A tryptophan on one of the target's strands, together with two phenylalanines, gave this aspartate-rich site an aromatic patch. The target was the alkaline proteinase inhibitor/outer membrane lipoprotein Omp19 domain-containing protein of Aquibium oceanicum, possibly just one domain of it. Nothing was measured in a lab: every structure was predicted, and every effect was judged from the computed interface.

Target: MAGTQLSAPESPAAAPETAAVADPDRFELQLVGVDGECRIERGAVEASGSHDLLLDPRCAALYPALAQASTWHDRADGGVSLASASGEPVVVFAVADGLDFESIEPASPIITLKSAD

Starting minibinder, 79 residues: SLEDRLVEIASRYLIENATPNNPYKYLKKIRPYLRAYLRRRGYGEGEIRRIVRRVLRRAMRRFWAYMRELERRRAARAQ

Folding the sequences together gives this model.
């Protein structure tokens, strides 16, 4: 149970079975063969059913096309698409065996997402 | 098959523990379990990589299908 009654207007933190857990999925994004990483986070669901995409500004420094990405889409195949506000895909990821995700579009560069605790 | 059983185990774990908010951290927790299980069964590392990748993809497909079905039922009841 969350702390005091003063926190009651803010939804109380609940047992792990509820959606009230404020522990969103976060990743370190890297390009294979390029030094540096940046953080990304899967944000809140929007009315459209996609999720807000939270990007560290360094992401566009690493891969300029990410400046256009603002939405996160969970793919039915278990992968992830980072897309523009209009829904145009910028990077498409598939589940990888040694990392959380590896890009499949674009074919180059290869971009990875590794879960950031 | 063994792979089918692993998919069932992984998908149940996701359904019981994850929410649409944070499913990917639970996916991360399953991966070492699957690897250790297959290694104990004598699978080689290359084969483990391929099996684990397939199991995780299939489990996530089942998880999202389940979440979509729950949402459909909620929407239908509200209308």
């Amino acid at each position: 149970m969350a702390g005091t009654q003063l926190s009651a207007p803010e939804s109380p933190a609940a047992a792990p079975e509820t959606a009230a857990v404020a522990d969103p999925d976060r990743f370190e994004l890297q390009l294979v063969g390029v030094d540096g990483e940046c953080r990304i986070e899967r944000g809140a669901v929007e009315a459209s059913g996609s999720h807000d995409l939270l990007l560290d500004p360094r992401c566009a420094a690493l891969y300029p096309a990410l400046a256009q990405a603002s939405t996160w889409h969970d793919r039915a195949d278990g992968g992830v698409s980072l897309a523009s506000a209009s829904g145009e895909p910028v990077v498409v990821f598939a589940v990888a065996d040694g990392l959380d995700f590896e890009s499949i579009e674009p074919a180059s560069p290869i971009i990875t997402l590794k879960s950031a605790d | 098959s063994l792979e089918d059983r692993l998919v069932e185990i992984a998908s149940r774990y996701l359904i019981e523990n994850a929410t649409p908010n944070n499913p990917y951290k639970y996916l991360k927790k399953i991966r070492p379990y699957l690897r250790a299980y297959l290694r104990r069964r004598g699978y080689g590392e290359g084969e483990i990589r391929r099996i684990v990748r397939r199991v995780l993809r299939r489990a996530m497909r089942r998880f999202w299908a389940y979440m979509r079905e729950l949402e459909r039922r909620r929407a239908a009841r509200a209308q």

In this first working design, Y24 on helix 2 lay against that tryptophan, target W72, and against target F27 and F101, while hydrogen bonding to target D74. The binder's K25, R31 and R49 formed salt bridges with target D23, D100 and D97, respectively.

The mutant N21R+K29F+P32E showed a large loss in predicted affinity. Loop residue N21 had made a backbone hydrogen bond to target R42, while K29 and P32 on helix 2 had no steady partners. The mutant could not be placed reliably, and no single edit could be blamed.

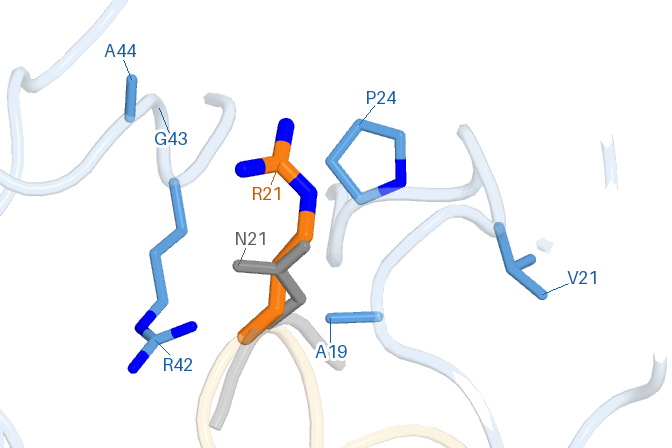
N21R laid onto the earlier pose near target P24 and R42, with the old side chain gray, the new one orange and target residues blue. Each close-up shows one of several predicted models, with close polar atoms joined by dashes; the text counts only contacts that most of the models share.

According to the prediction, L34F bound worse than the working design. This helix 2 leucine had made no lasting contact with the target, and the mutant's pose was uncertain, so contacts did not explain the loss.

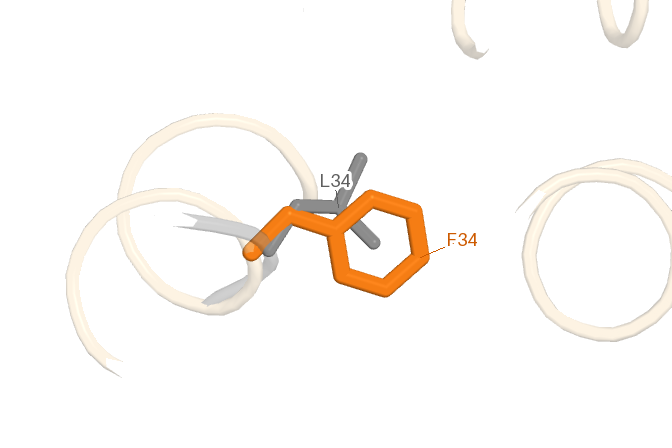
L34F, with no target residue close enough to draw.

With R57Y in place, modelled binding was far weaker. R57 on helix 3 had rested against target V95 and hydrogen bonded to its backbone. No dependable pose emerged for the tyrosine, which probably lacked the flexible reach and positive charge that suited this acidic surface.

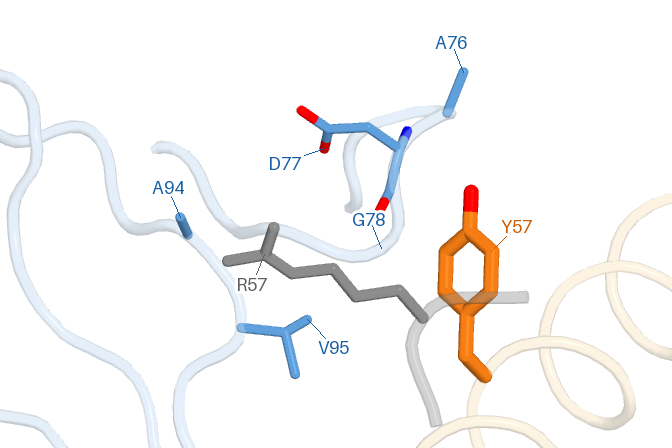
R57Y beside target D77, G78 and V95.

T19D+R31N+R49F brought a steep drop in computed affinity and no clear pose. Loop residue T19 had been free of steady contacts, but R31 on helix 2 and R49 on helix 3 had both paired with target aspartates. Removing two positive charges and adding a negative one plausibly weakened the attraction.

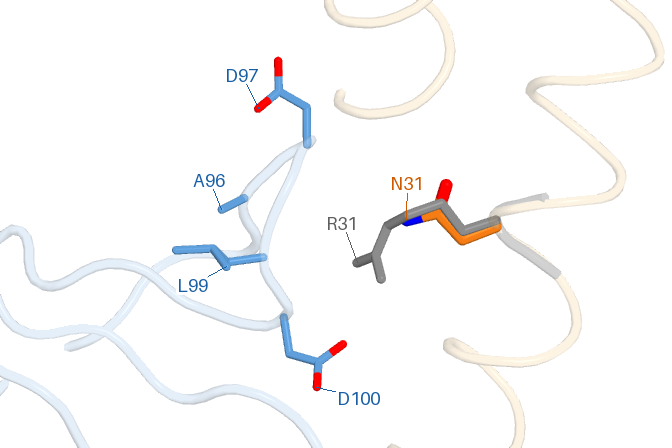
R31N laid onto the earlier pose near target L99 and D100.

The prediction had R53K binding far worse than the working design. R53 on helix 3 had leaned on target D97, whereas the mutant found no convincing position. Lysine kept the charge, suggesting that arginine's length or its broad, flat tip mattered.

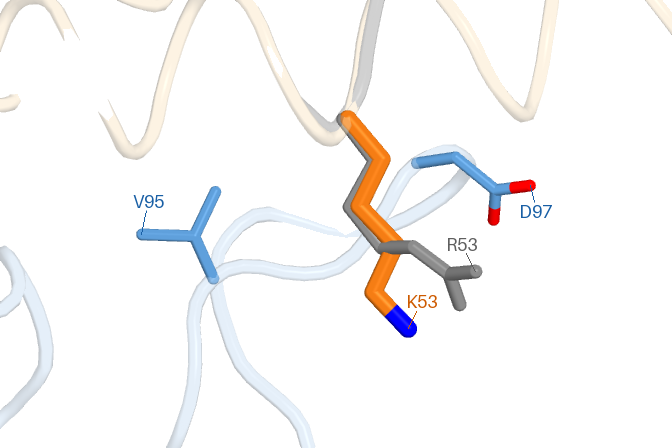
R53K laid onto the earlier pose near target V95 and D97.

With L27M+L34F+L56I, predicted binding was far stronger. On helix 2, M27 reached target F101, where leucine had made no steady contact. On helix 3, I56 settled against target V95, which L56 had only grazed, while F34 stayed off the interface. Elsewhere, P23 met target R42, K28 hydrogen bonded to target S115, and R57 traded its hydrogen bond to target V95 for a salt bridge with target D77. R31 lost its bridge to target D100.

Flexible methionine and branched isoleucine may have fitted the target's hydrophobic spots better. L34F alone had hurt, making the other two edits the likelier contributors, though neither was isolated. All three entered the working design.

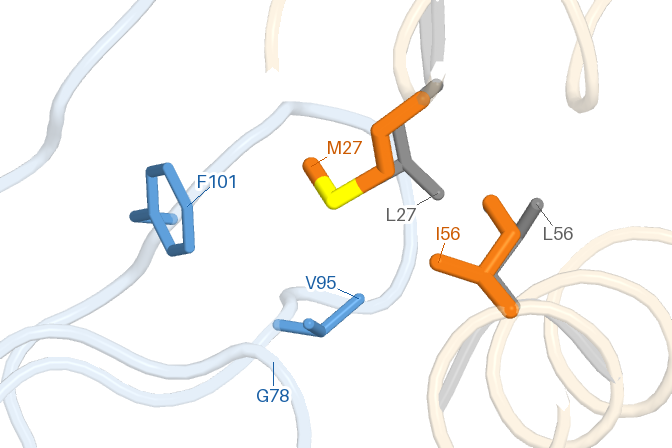
L27M and L56I with target G78, V95 and F101.

K29F+I30A+R61M gave a large loss in computed affinity. K29 and I30 on helix 2 had lacked regular target partners, while R61 on helix 3 had touched target D77 and shared a backbone hydrogen bond with target A76. Without a trustworthy pose, the cause remained open.

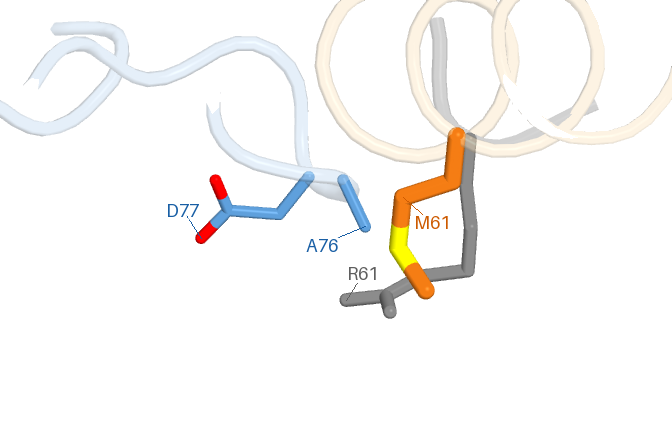
R61M laid onto the earlier pose near target A76 and D77.

N21R+K29F+P32E, tried again on the updated working design, was predicted to bind far worse. R21 kept the backbone bond to target R42 and gained a salt bridge with target D25, but also brought its positive charge close to that target arginine. F29 met target P12 and P16, and E32 found no partner. The binder shifted, losing P20's and P23's contacts with target R42 and Y24's backbone bond to target D25. The new contacts apparently could not make up for the old.

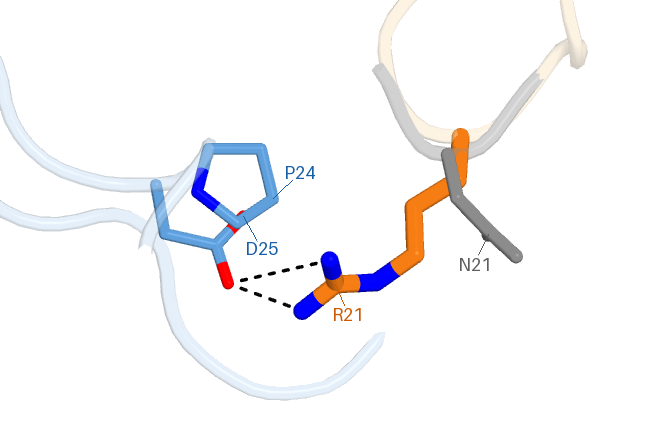
N21R near target P24 and D25, with the old binder laid onto the new pose.

With K29F alone, modelled binding was much weaker. Neither side chain held a steady target contact. R31 regained its bridge to target D100, but P23 left target R42 and K28 lost its hydrogen bond to target S115. The effect looked indirect, perhaps reflecting the loss of a positive charge near an acidic partner.

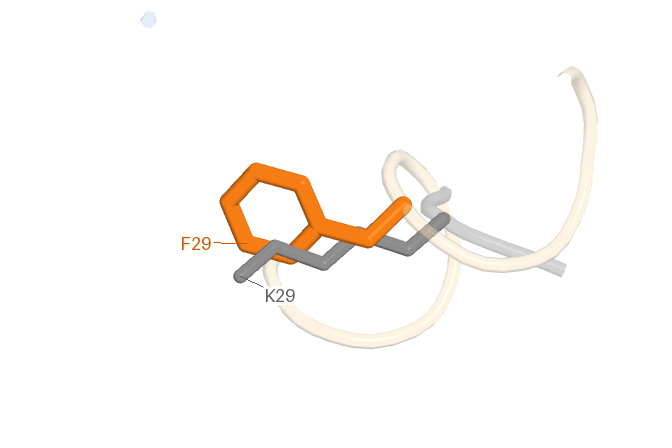
K29F, with no target residue within drawing range.

R31G cost a great deal of predicted affinity. R31 had lain against target G98 and hydrogen bonded to the backbone of target A96 and L99, whereas glycine held on to nothing. The pose shifted, bringing P32 against target L99 and taking away Y24's backbone bond to target D25. The arginine seemed to tether helix 2 to a target loop.

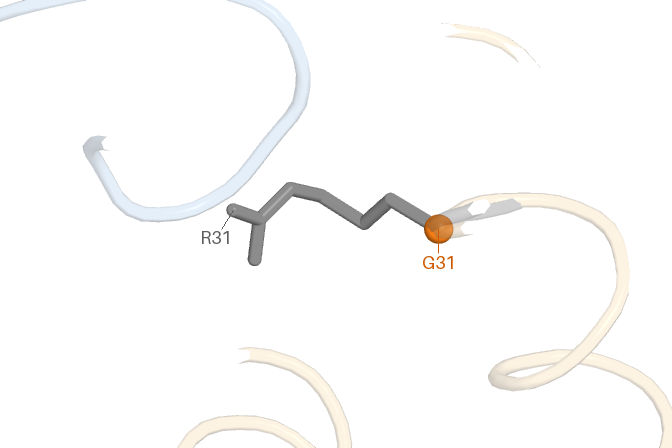
R31G, with the old binder laid onto the new pose and no target residue near enough to draw.

By the prediction, R31I+R35K+R50K bound far worse, with no settled pose. R35 on helix 2 and R50 on helix 3 had only brushed target G98 and D97, respectively. Isoleucine's inability to replace R31's side-chain hydrogen bonds was a likely cause, although the lysines could have contributed.

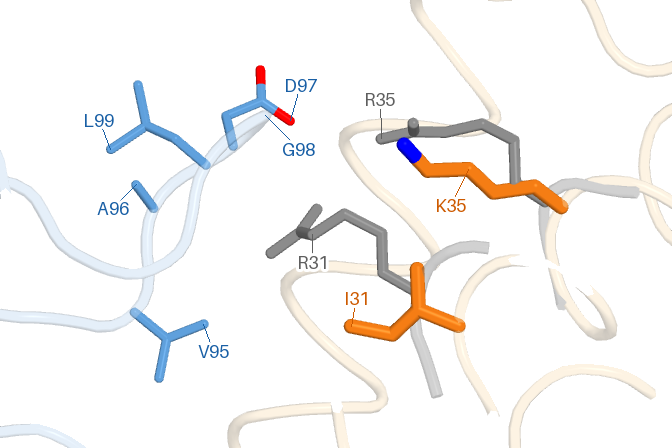
R31I and R35K laid onto the earlier pose near target A96, G98 and L99.

With R61M on its own, computed binding was stronger than for the working design. Methionine still lay against target D77, though the backbone bond to target A76 was gone. In a shifted pose, M27 also reached target D100, and K28 moved its hydrogen bond from target S115 to the backbone of target D117. Y24 lost touch with target V80, and R57 lost its bridge to target D77. Position 61 apparently needed a long side chain for packing more than it needed a charge. R61M was carried forward.

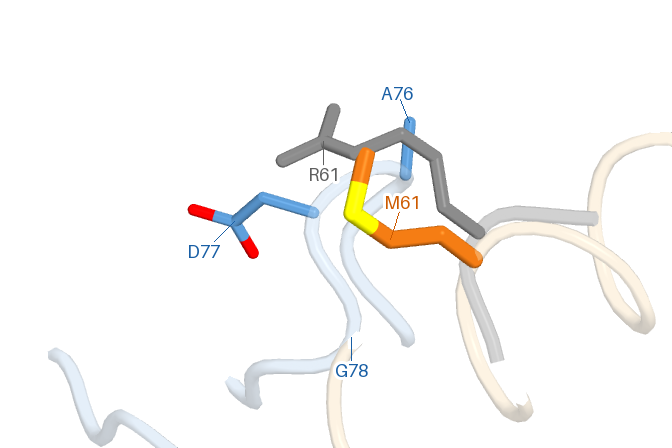
R61M beside target A76, D77 and G78.

N21R+I30A+R31G produced a sharp fall in predicted affinity and could not be placed with confidence. N21 had bonded through its backbone to target R42, I30 had no steady target contact, and R31 had gripped the loop around target G98. R31G had already been costly alone and might have sufficed here.

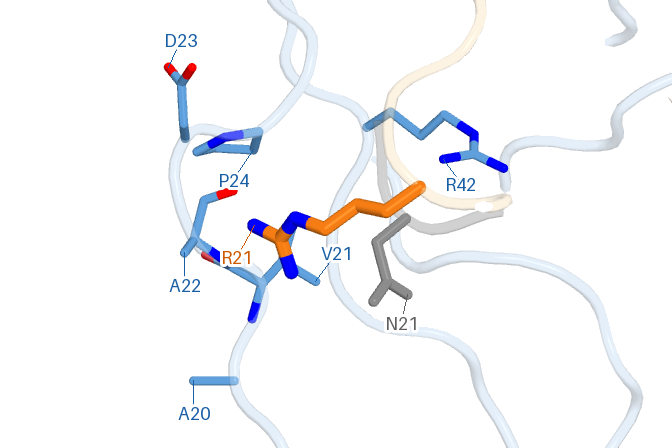
N21R laid onto the earlier pose near target D23, P24 and R42.

K28R+M61R+W64H was expected to bind far worse than the working design. K28 had contacted target S115 and D117, M61 target D77, and W64 on helix 3 target D74. The mutant undid a helpful edit, shrank an aromatic ring and enlarged a charged tip, but its pose was unreliable and those effects could not be separated.

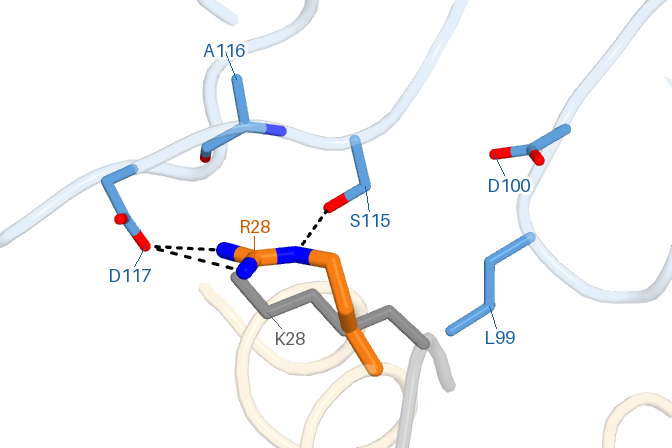
K28R near target D100, S115 and D117.

With K29F added to the design that now carried M61, predicted binding was again much weaker. Where lysine had no partner, the ring now met target A15 and P16. The binder moved, and although K28 gained a salt bridge with target D117, K25 lost its own with target D23. P23 left target R42, as in the earlier K29F mutant, hinting that phenylalanine disturbed the fit whether or not it found a contact.

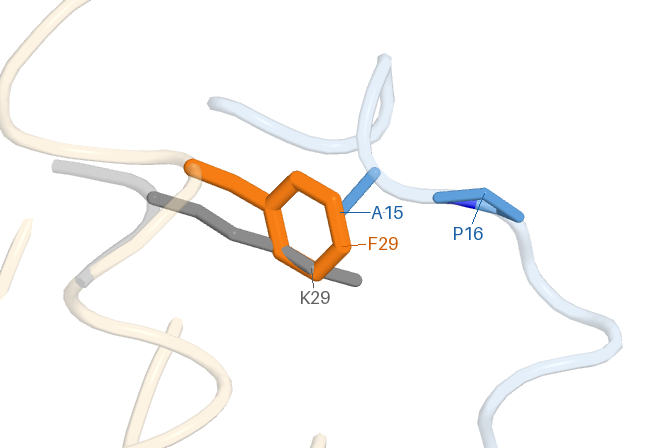
K29F near target A15 and P16, with the old binder laid onto the new pose.

I30A alone caused a large loss in modelled affinity and left the pose unresolved. I30 had no consistent target contact to explain this. Its bulk may have supported the packing of the binder's own helices.

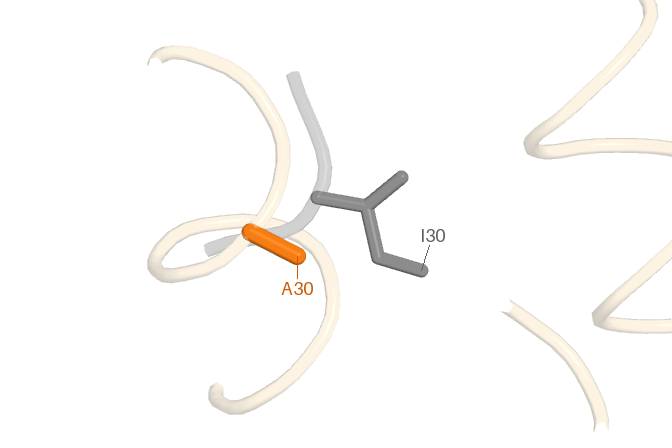
I30A laid onto the earlier pose, with no target residue close enough to show.

According to the prediction, P32E bound worse than the working design. Neither residue engaged the target steadily, but the pose shifted. R49 reached target G98, while R31 lost its hold on target A96 and G98, and P23 left target R42. Proline may have shaped helix 2 so that neighbouring R31 pointed at the target loop, or the added negative charge may have been unwelcome.

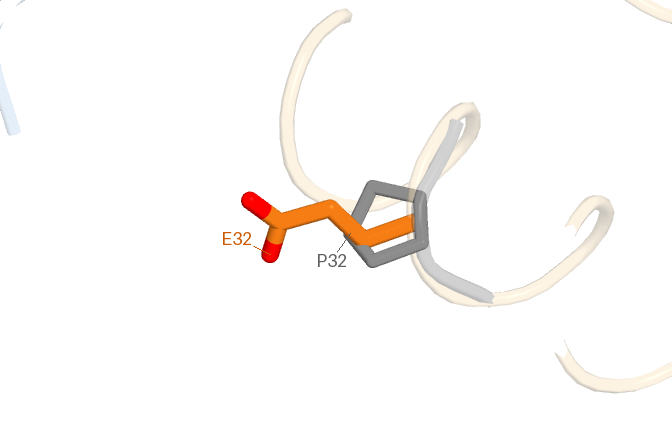
P32E, with the old binder laid onto the new pose and no target residue in range.

With P23G+R31K+M60F in place, computed binding was far weaker, and no reliable pose remained. P23 on helix 2 had rested on target R42, R31 had bonded to target A96 and L99, and M60 on helix 3 had just skimmed target G78. Glycine's flexibility, lysine's shorter reach or phenylalanine's bulk could each have played a part.

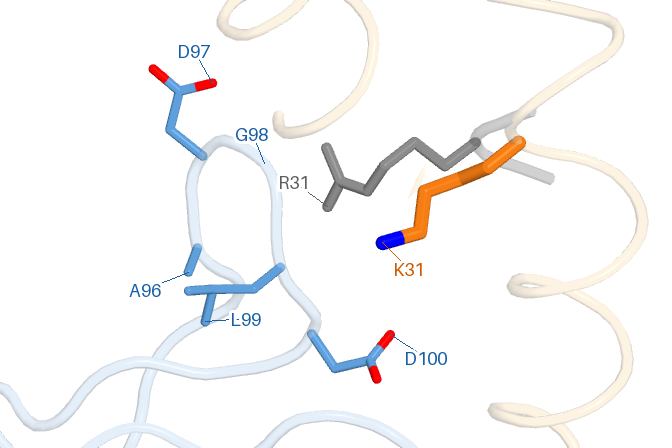
R31K laid onto the earlier pose near target A96, G98 and L99.

The best design overall carried L27M+L34F+L56I+R61M. It was predicted to bind far better than the starting minibinder, with a confidently modelled interface.

Final design: SLEDRLVEIASRYLIENATPNNPYKYMKKIRPYFRAYLRRRGYGEGEIRRIVRRVIRRAMMRFWAYMRELERRRAARAQ

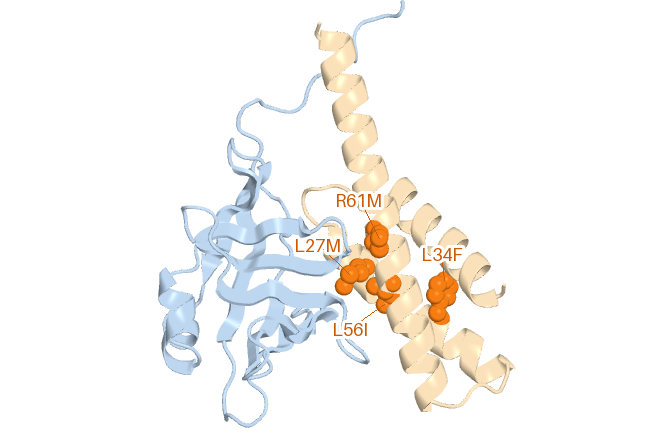
The final complex, with the target pale blue, the binder pale orange and side chains that differ from the start as orange spheres.

The predictions favored a binder that combined hydrophobic packing with long, basic side chains. Y24, never edited, sat on the target's aromatic patch and hydrogen bonded to target D74, while P23 and the backbones of P20 and N21 held target R42. K25 and K28 met the target's D23 and D117 between them. Arginine was preferred at binder position 31, bonding to the backbone of target A96 and L99, and at 53 and 57, along target V95 to D97. The favored packing put methionine at 27 against target F101, isoleucine at 56 against target V95 and methionine at 61 against target D77, with W64 retained against target D74.

The predictions argued against replacing those three arginines, even with lysine at 53, and against K29F, I30A and P32E. Those last three positions made no steady target contact in the working design, yet a single edit at any of them was enough to weaken predicted binding.